# Side-chain replacements in a minibinder for a carrier domain-containing protein

The target is a carrier domain-containing protein from Micromonosporaceae, possibly just one domain of it: MRRTRAGTVTAAQVSPPDVAAVVRAAWQEVFDTPHLADDADFFALGGSSLHAVRIIARVGEDLDLDVSVRAILETRTIRAMVSWVRAALADAGDGDRCDS

Starting minibinder: SSEDRKILEEIEKALEKLDEEERKEQAKAKSAEEAIEIFAKYAKKEKEEIRKILGGGKVSPEEAEKKLEEIAKKEGKEAVAFILLGYEFGYIFQ

Predicted complex (target, then binder):
Amino acid sequence: MRRTRAGTVTAAQVSPPDVAAVVRAAWQEVFDTPHLADDADFFALGGSSLHAVRIIARVGEDLDLDVSVRAILETRTIRAMVSWVRAALADAGDGDRCDS
Amino acid sequence: SSEDRKILEEIEKALEKLDEEERKEQAKAKSAEEAIEIFAKYAKKEKEEIRKILGGGKVSPEEAEKKLEEIAKKEGKEAVAFILLGYEFGYIFQ
């Protein structure tokens, strides 16, 4: 289990993170399967409230992002969550882009 | 501290038990609407169980969250992030 990285990564310090890889890995780990379609519905997969919490915690940790628990209900799929996370990362960094 | 870690472990065990119950109900769900209703029911049960473990069910939701944050200062945010997210999830369905 990897718990330590060779450096803490923030959105401002590296190239755009591979959001799709992070989100997919979180779903695959929590559902314990290497085979998940990007458009498979969370609830159709048998997703529970604990599955949702674990996915959000893992994604937030890996991206150093404050991920809303609402994200699962609004996205329901890997593909939609990737889009949601990319938008959230853009908003978090956007506030500093026009800075002096 | 070992006392805070025991509390977190108790919460995790309680959440896993509720998850097993939820998964049995979710296996019977016949629609997305039914699945969401079951999800909401268990999110509320999880919040109630966390509050019960933290304060015997007599603490307000705000007091329980505060206790979790105090544990996070001692044990590190990573130790409680999962539980705090689960607690916040229960709020969505209030």
């Amino acid at each position: 289990m990897r718990r330590t990285r060779a450096g803490t990564v923030t959105a401002a310090q590296v190239s755009p993170p591979d959001v799709a890889a992070v989100v997919r890995a979180a779903w695959q780990e929590v559902f314990d399967t290497p085979h998940l379609a990007d458009d498979a519905d969370f609830f159709a997969l048998g997703g529970s409230s604990l599955h949702a919490v674990r996915i959000i915690a893992r994604v937030g940790e890996d991206l150093d992002l404050d991920v809303s628990v609402r994200a699962i209900l609004e996205t329901r799929t890997i593909r939609a969550m990737v889009s949601w996370v990319r938008a959230a990362l853009a908003d978090a960094g956007d506030g500093d882009r026009c800075d002096s | 501290s070992s006392e805070d870690r025991k509390i977190l472990e108790e919460i995790e065990k309680a959440l896993e038990k509720l998850d097993e119950e939820e998964r049995k109900e979710q296996a019977k769900a016949k629609s997305a609407e039914e699945a969401i209703e079951i999800f909401a029911k268990y999110a509320k049960k999880e919040k109630e169980e966390i509050r019960k473990i933290l304060g015997g069910g007599k603490v307000s939701p705000e007091e329980a969250e505060k206790k979790l944050e105090e544990i996070a200062k001692k044990e590190g945010k990573e130790a409680v992030a999962f539980i705090l997210l689960g607690y916040e999830f229960g709020y969505i369905f209030q």

All structures and outcomes here are computed predictions, not laboratory measurements.

## Round 1: A32Y

Is A32Y predicted to strengthen or weaken binding?

Prediction: Neither; binding stays about the same.

In binder helix 2, alanine only grazes target R76. Tyrosine rests against target D41 and R76, and binder Q26 reaches target G46, but the added contact brings no clear benefit. The starting design remains the running best.

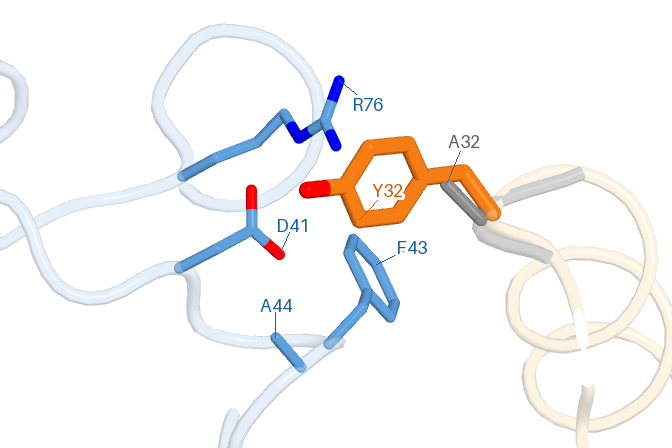
A32Y near target D41, F43 and R76, with the old side chain gray, the new one orange and target residues blue. In every panel, a dashed line is a polar contact in that particular model; the text follows the consensus of the predictions, so the two can differ.

## Round 2: D19H

In which direction, if any, does D19H move predicted binding?

Prediction: Sharply downward.

The aspartate in binder helix 1 hydrogen-bonds to target S48 and touches L50. With histidine, no reliable bound arrangement emerges. The ring may fit poorly where a compact carboxylate sits. D19 stays.

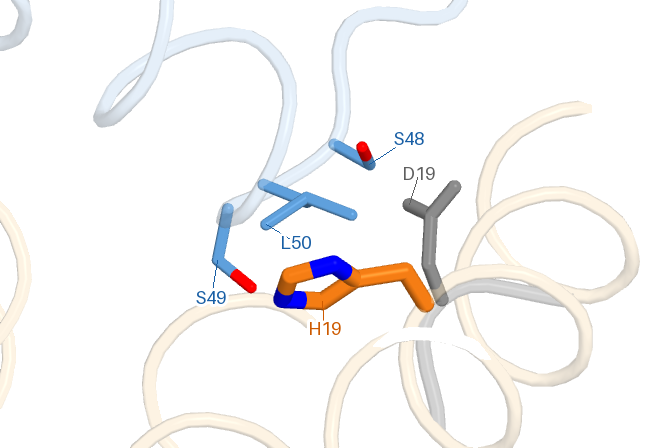
D19H overlaid on the earlier pose, beside target S48, S49 and L50.

## Round 3: E22R

True or false: E22R is expected to outperform the running best.

Prediction: False; it falls far short.

Binder E22, in helix 1, lies against target S48 and S49 and hydrogen-bonds to both the side chain and backbone of S49. The arginine variant cannot be placed confidently. S49 begins a helix, where exposed backbone NH groups generally welcome a carboxylate, and arginine probably cannot fill that role. E22 stays.

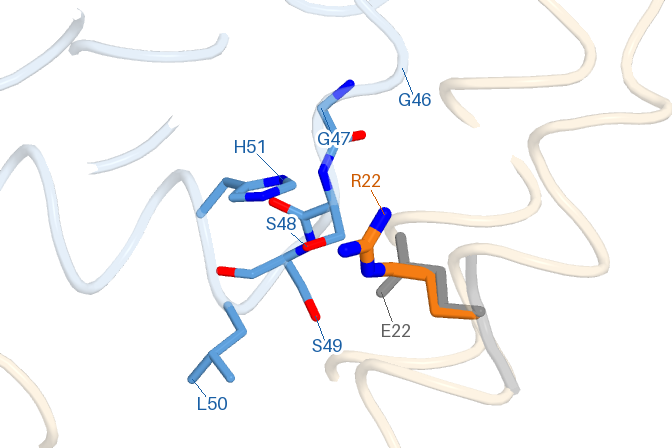
E22R overlaid on the earlier pose, near target S48 and S49.

## Round 4: L15Y and A43M

Are L15Y and A43M together predicted to strengthen or weaken binding?

Prediction: They weaken it.

Tyrosine in binder helix 1 keeps leucine's contact with target L50, while methionine in helix 2, like alanine, only brushes target S49. The binder shifts, losing its E16 salt bridge to target R54 and its F89 contact with target V69. Added bulk at either site may be responsible. Neither replacement is kept.

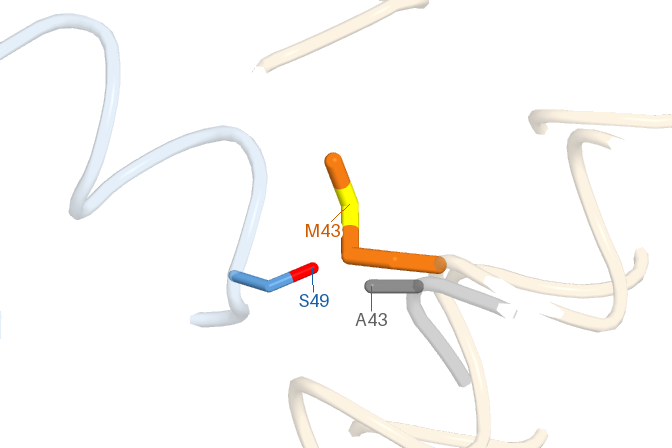
A43M beside target S49, with the old binder overlaid on the new pose.

## Round 5: L15G and I92V

Which way, if at all, does predicted binding move with L15G and I92V?

Prediction: Far downward.

Binder L15 covers target L50, and I92, in helix 4, meets target V69. The variant has no dependable pose. Both replacements remove nonpolar surface, and glycine can also loosen a helix, but their effects cannot be separated. Both are dropped.

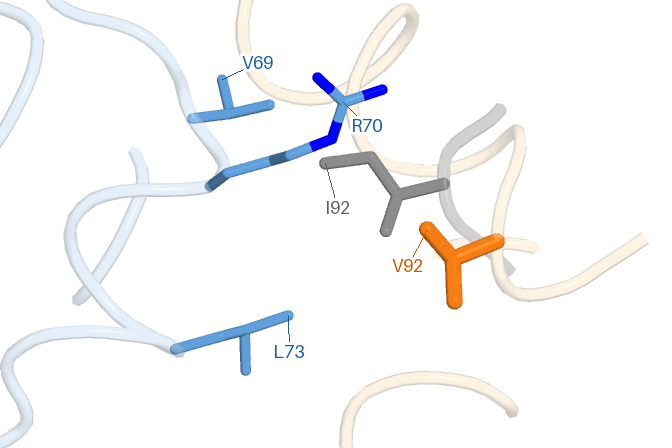
I92V overlaid on the earlier pose, near target V69, R70 and L73.

## Round 6: E46F

True or false: E46F is expected to bind better than the running best.

Prediction: False; it underperforms.

Glutamate in binder helix 2 hydrogen-bonds to target S49, whereas phenylalanine merely leans on it. Binder E88 gains contact with target S68, but binder F82 and L85 lose target R54 and A57, respectively. The serine seems to prefer a hydrogen-bond acceptor here. E46 stays.

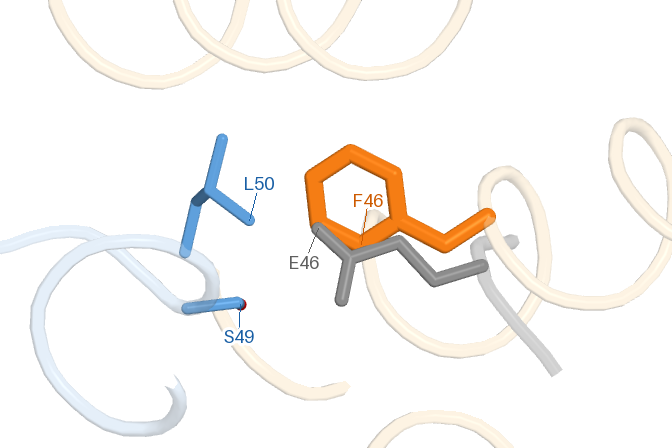
E46F beside target S49 and L50.

## Round 7: E78S and G86M

Is the E78S, G86M variant predicted to bind more strongly or more weakly?

Prediction: More strongly.

Both sites are in binder helix 4. Serine makes no lasting target contact but removes a negative charge close to target E61. Methionine reaches target L50 and V53, where glycine hardly touches V53. Less repulsion, fuller packing or both may outweigh the loss of binder E16's salt bridge to target R54. This becomes the running best.

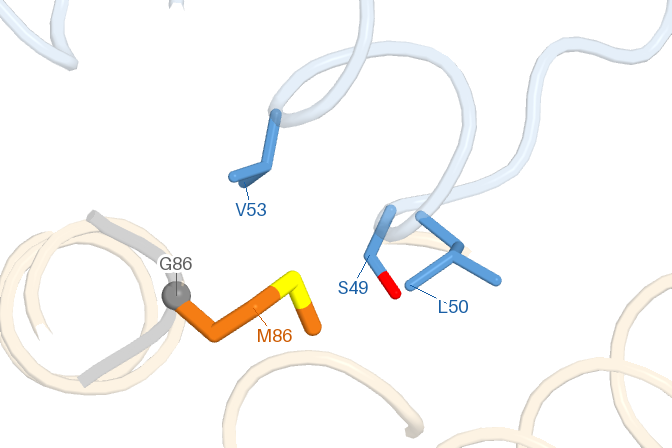
G86M beside target S49, L50 and V53.

## Round 8: A32G and E46R

What is the direction of any predicted binding change with A32G and E46R?

Prediction: Steeply downward.

In binder helix 2, A32 only skims target R76, while E46 hydrogen-bonds to target S49. The variant's placement is uncertain. Losing the acceptor would agree with E46F, though glycine may also unsettle the helix. Neither is kept.

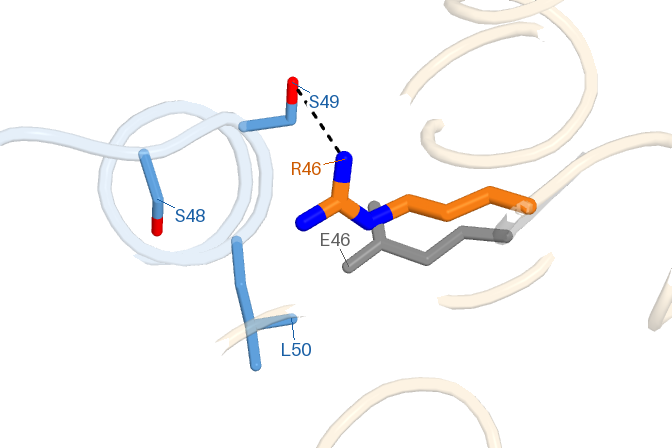
E46R near target S48, S49 and L50.

## Round 9: E88Q

True or false: E88Q is expected to beat the running best.

Prediction: False; the two roughly tie.

Glutamate in binder helix 4 scarcely meets target V69, and glutamine has no consistent target contact. The charge appears to matter little here. E88 stays.

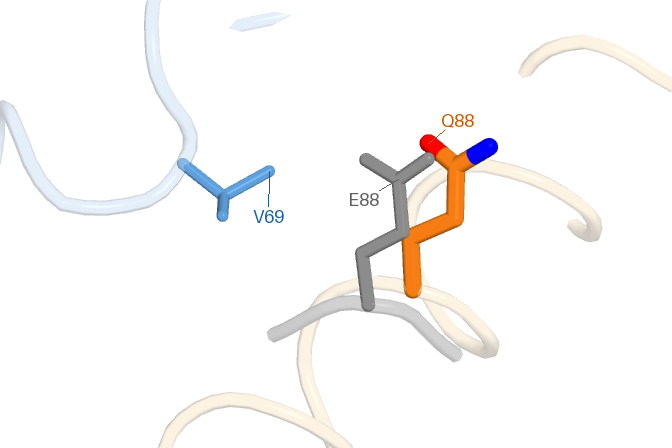
E88Q near target V69.

## Round 10: I36V and F93N

Are I36V and F93N predicted to tighten or loosen binding?

Prediction: They loosen it.

In binder helix 2, isoleucine rests on target F43, whereas valine only grazes target L73. In helix 4, phenylalanine covers L73, whereas asparagine finds no steady partner. Both replacements strip nonpolar contact, so either could explain the decline. Both are dropped.

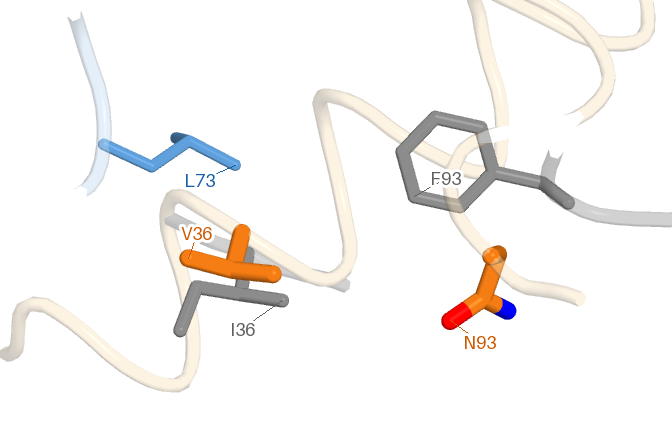
I36V and F93N near target L73, with the old binder overlaid on the new pose.

## Round 11: D19S and I92V

In which direction, if any, do D19S and I92V shift predicted binding?

Prediction: Downward.

Serine preserves aspartate's hydrogen bond to target S48 and contact with L50, but lacks its charge. Valine hardly reaches target V69 and R70, which isoleucine sits against. Binder E16 regains its salt bridge to target R54, while binder F89 leaves target S49. Lost charge or thinner packing could be the cause. Neither replacement is kept.

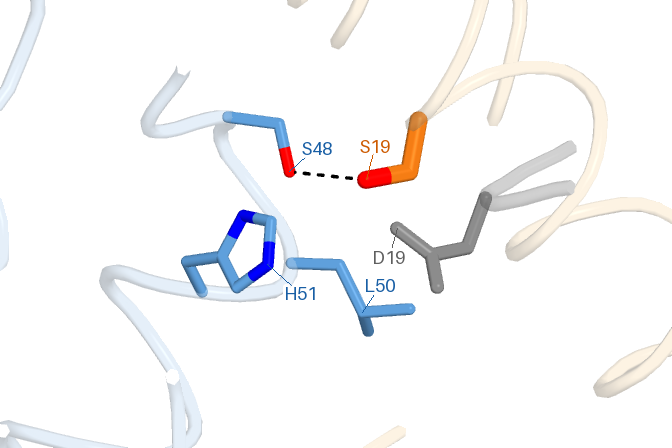
D19S beside target S48, L50 and H51.

## Round 12: L85Y

True or false: L85Y is expected to outdo the running best.

Prediction: False; they are about level.

Leucine in binder helix 4 touches target V53 and A57. Tyrosine adds I56 and V69, while binder E22 loses some packing against target S49. This nonpolar patch apparently accepts a ring without rewarding it. L85 stays.

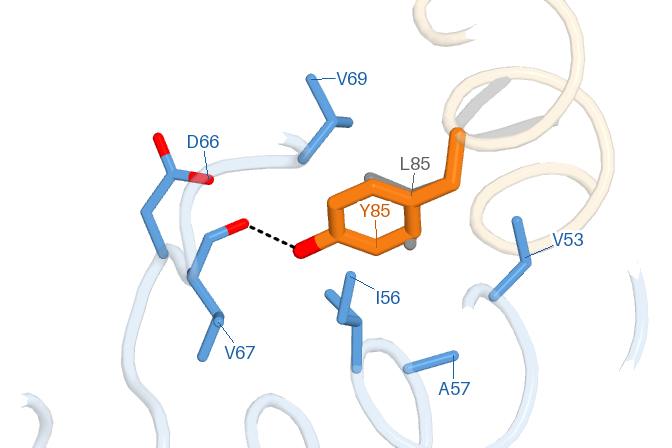
L85Y near target V53, I56, A57 and V69.

## Round 13: I92M

Is I92M predicted to strengthen or weaken binding?

Prediction: Neither; binding is essentially unchanged.

Methionine lies against target V69 and R70 just as isoleucine does, suggesting that sufficient nonpolar reach matters more than exact shape. I92 stays.

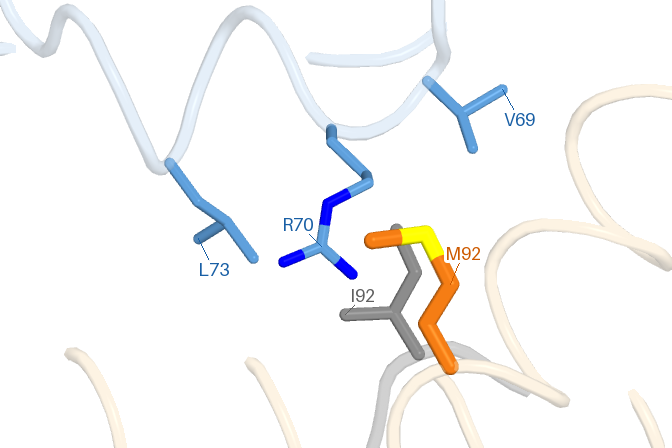
I92M beside target V69, R70 and L73.

## Round 14: F82P

Which way, if at all, does F82P move predicted binding?

Prediction: Upward.

Phenylalanine in binder helix 4 spans target L50, V53 and R54, while proline touches only A57. Binder E16 recovers its salt bridge to target R54, and binder M86 gains target S49 as F89 loses it. Proline often disrupts helices, and the contacts do not fully explain the gain, though removing the ring may let neighbors settle. This becomes the running best.

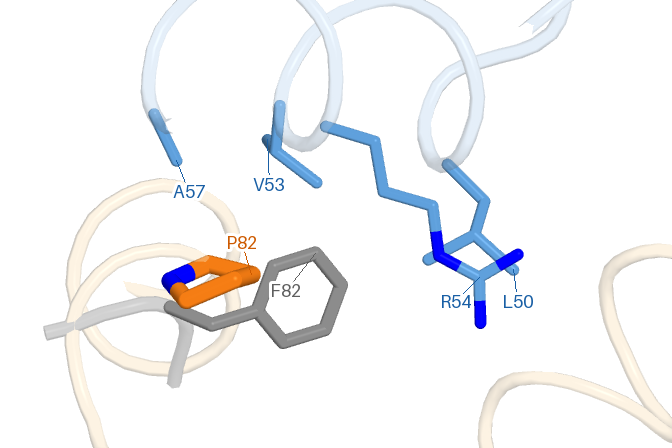
F82P near target L50, V53, R54 and A57.

## Round 15: E22L and Y42H

True or false: E22L with Y42H is expected to outperform the running best.

Prediction: False; the pair underperforms.

Leucine still touches target S48 and S49 but cannot form glutamate's hydrogen bonds. In binder helix 2, histidine loses tyrosine's faint contact with target S49. Binder D19 adds hydrogen bonds to target S49 and the L50 backbone, but binder A35 and F39 lose target F43 and F42, respectively. A need for E22's carboxylate would fit E22R too, although Y42H may contribute. Both are dropped.

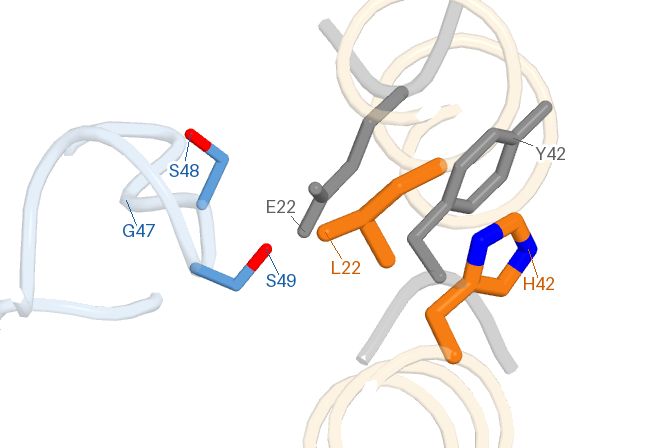
E22L and Y42H near target G47, S48 and S49.

## Round 16: I92D

Is I92D predicted to strengthen or weaken binding?

Prediction: It weakens binding.

Aspartate keeps isoleucine's contact with target R70, without forming a salt bridge, and loses V69. Binder E88 also leaves target V69, and binder F89 leaves target A52 and V53. A short, charged side chain seems a poor cover for this surface. I92 stays.

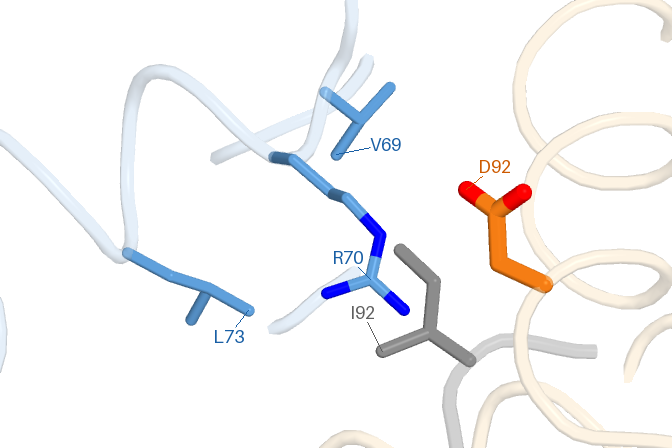
I92D beside target V69, R70 and L73.

## Round 17: M86E

What is the direction of any predicted binding change with M86E?

Prediction: Strongly downward.

Methionine contacts target S49, L50 and V53. Glutamate adds a hydrogen bond to S49 and keeps V53 but loses L50. Binder E16's salt bridge to target R54 and binder P82's contact with target A57 also disappear. Burying a charge beside nonpolar residues probably costs more than the hydrogen bond returns. M86 stays.

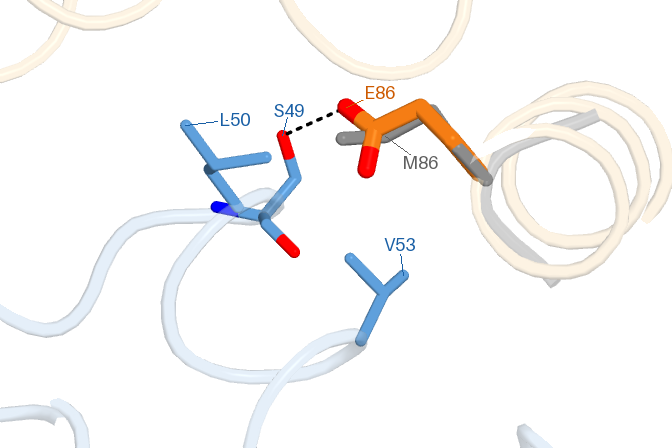
M86E beside target S49, L50 and V53.

## Round 18: D19E and F89H

True or false: D19E with F89H is expected to beat the running best.

Prediction: False; it trails by a wide margin.

The longer glutamate keeps target S48 and L50 and adds a hydrogen bond to H51. In binder helix 4, phenylalanine contacts target A52, V53 and V69, whereas histidine meets S68 and V69. Target V69 gains binder F39 but loses binder L85 and E88. A polar ring may suit this patch poorly, but D19E could share the blame. Neither is kept.

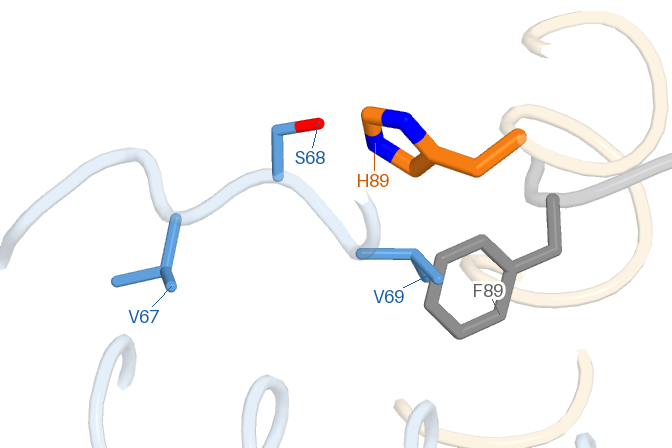
F89H near target S68 and V69, with the old binder overlaid on the new pose.

## Round 19: F89L

Is F89L predicted to strengthen or weaken binding?

Prediction: It strengthens binding greatly.

Leucine keeps target V69 and trades phenylalanine's contacts with A52 and V53 for S49, while binder E88 loses target V69. The contacts alone do not explain so large a gain. A smaller side chain that is still nonpolar may seat more easily. This becomes the running best.

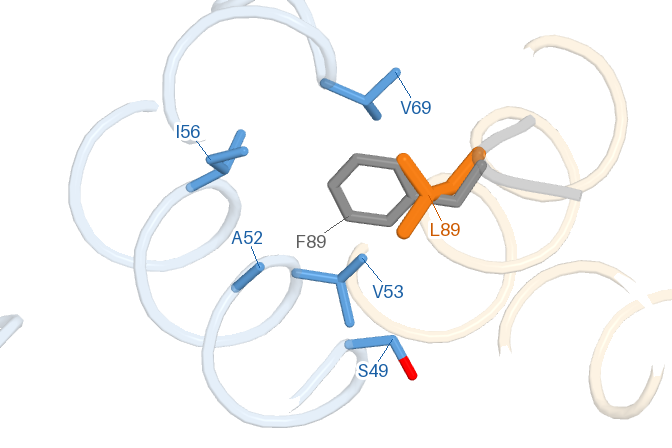
F89L near target S49, A52, V53 and V69.

## The resulting design

The best design overall carries E78S, F82P, M at position 86 (G86M) and F89L, all in helix 4. It is predicted to bind far better than the starting design, with a confidently modelled interface.

Final sequence: SSEDRKILEEIEKALEKLDEEERKEQAKAKSAEEAIEIFAKYAKKEKEEIRKILGGGKVSPEEAEKKLEEIAKKEGKSAVAPILLMYELGYIFQ

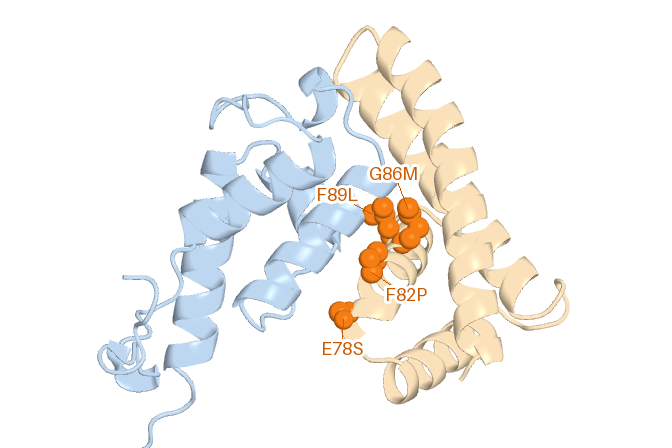
The final complex, with the target pale blue, the binder pale orange and side chains that differ from the start as orange spheres.

## What this target wants from a binder

The predictions favor acidic hydrogen-bonding partners around target S48 and S49: binder D19, E22 and E46. Every variant that alters one of them fares worse, though several carry a second replacement.

Around that polar center, they favor nonpolar cover. Binder L15 and M86 meet target L50, while L85, M86, L89 and I92 share the surface running across target V53, I56, A57 and V69. Binder A35, I36, F39 and F93 cover target F42, F43 and L73, although these four are never tested singly.

Fit appears to count for more than size. Proline at binder position 82 and leucine at 89 each improve on phenylalanine in predicted binding, while tyrosine at 32 or 85 adds contact without clear benefit. The predictions argue against histidine at 19, arginine at 22, phenylalanine at 46 and acidic side chains at 86 or 92. More tentatively, they discourage a negative charge near target E61 and polar side chains at binder positions 89 and 93.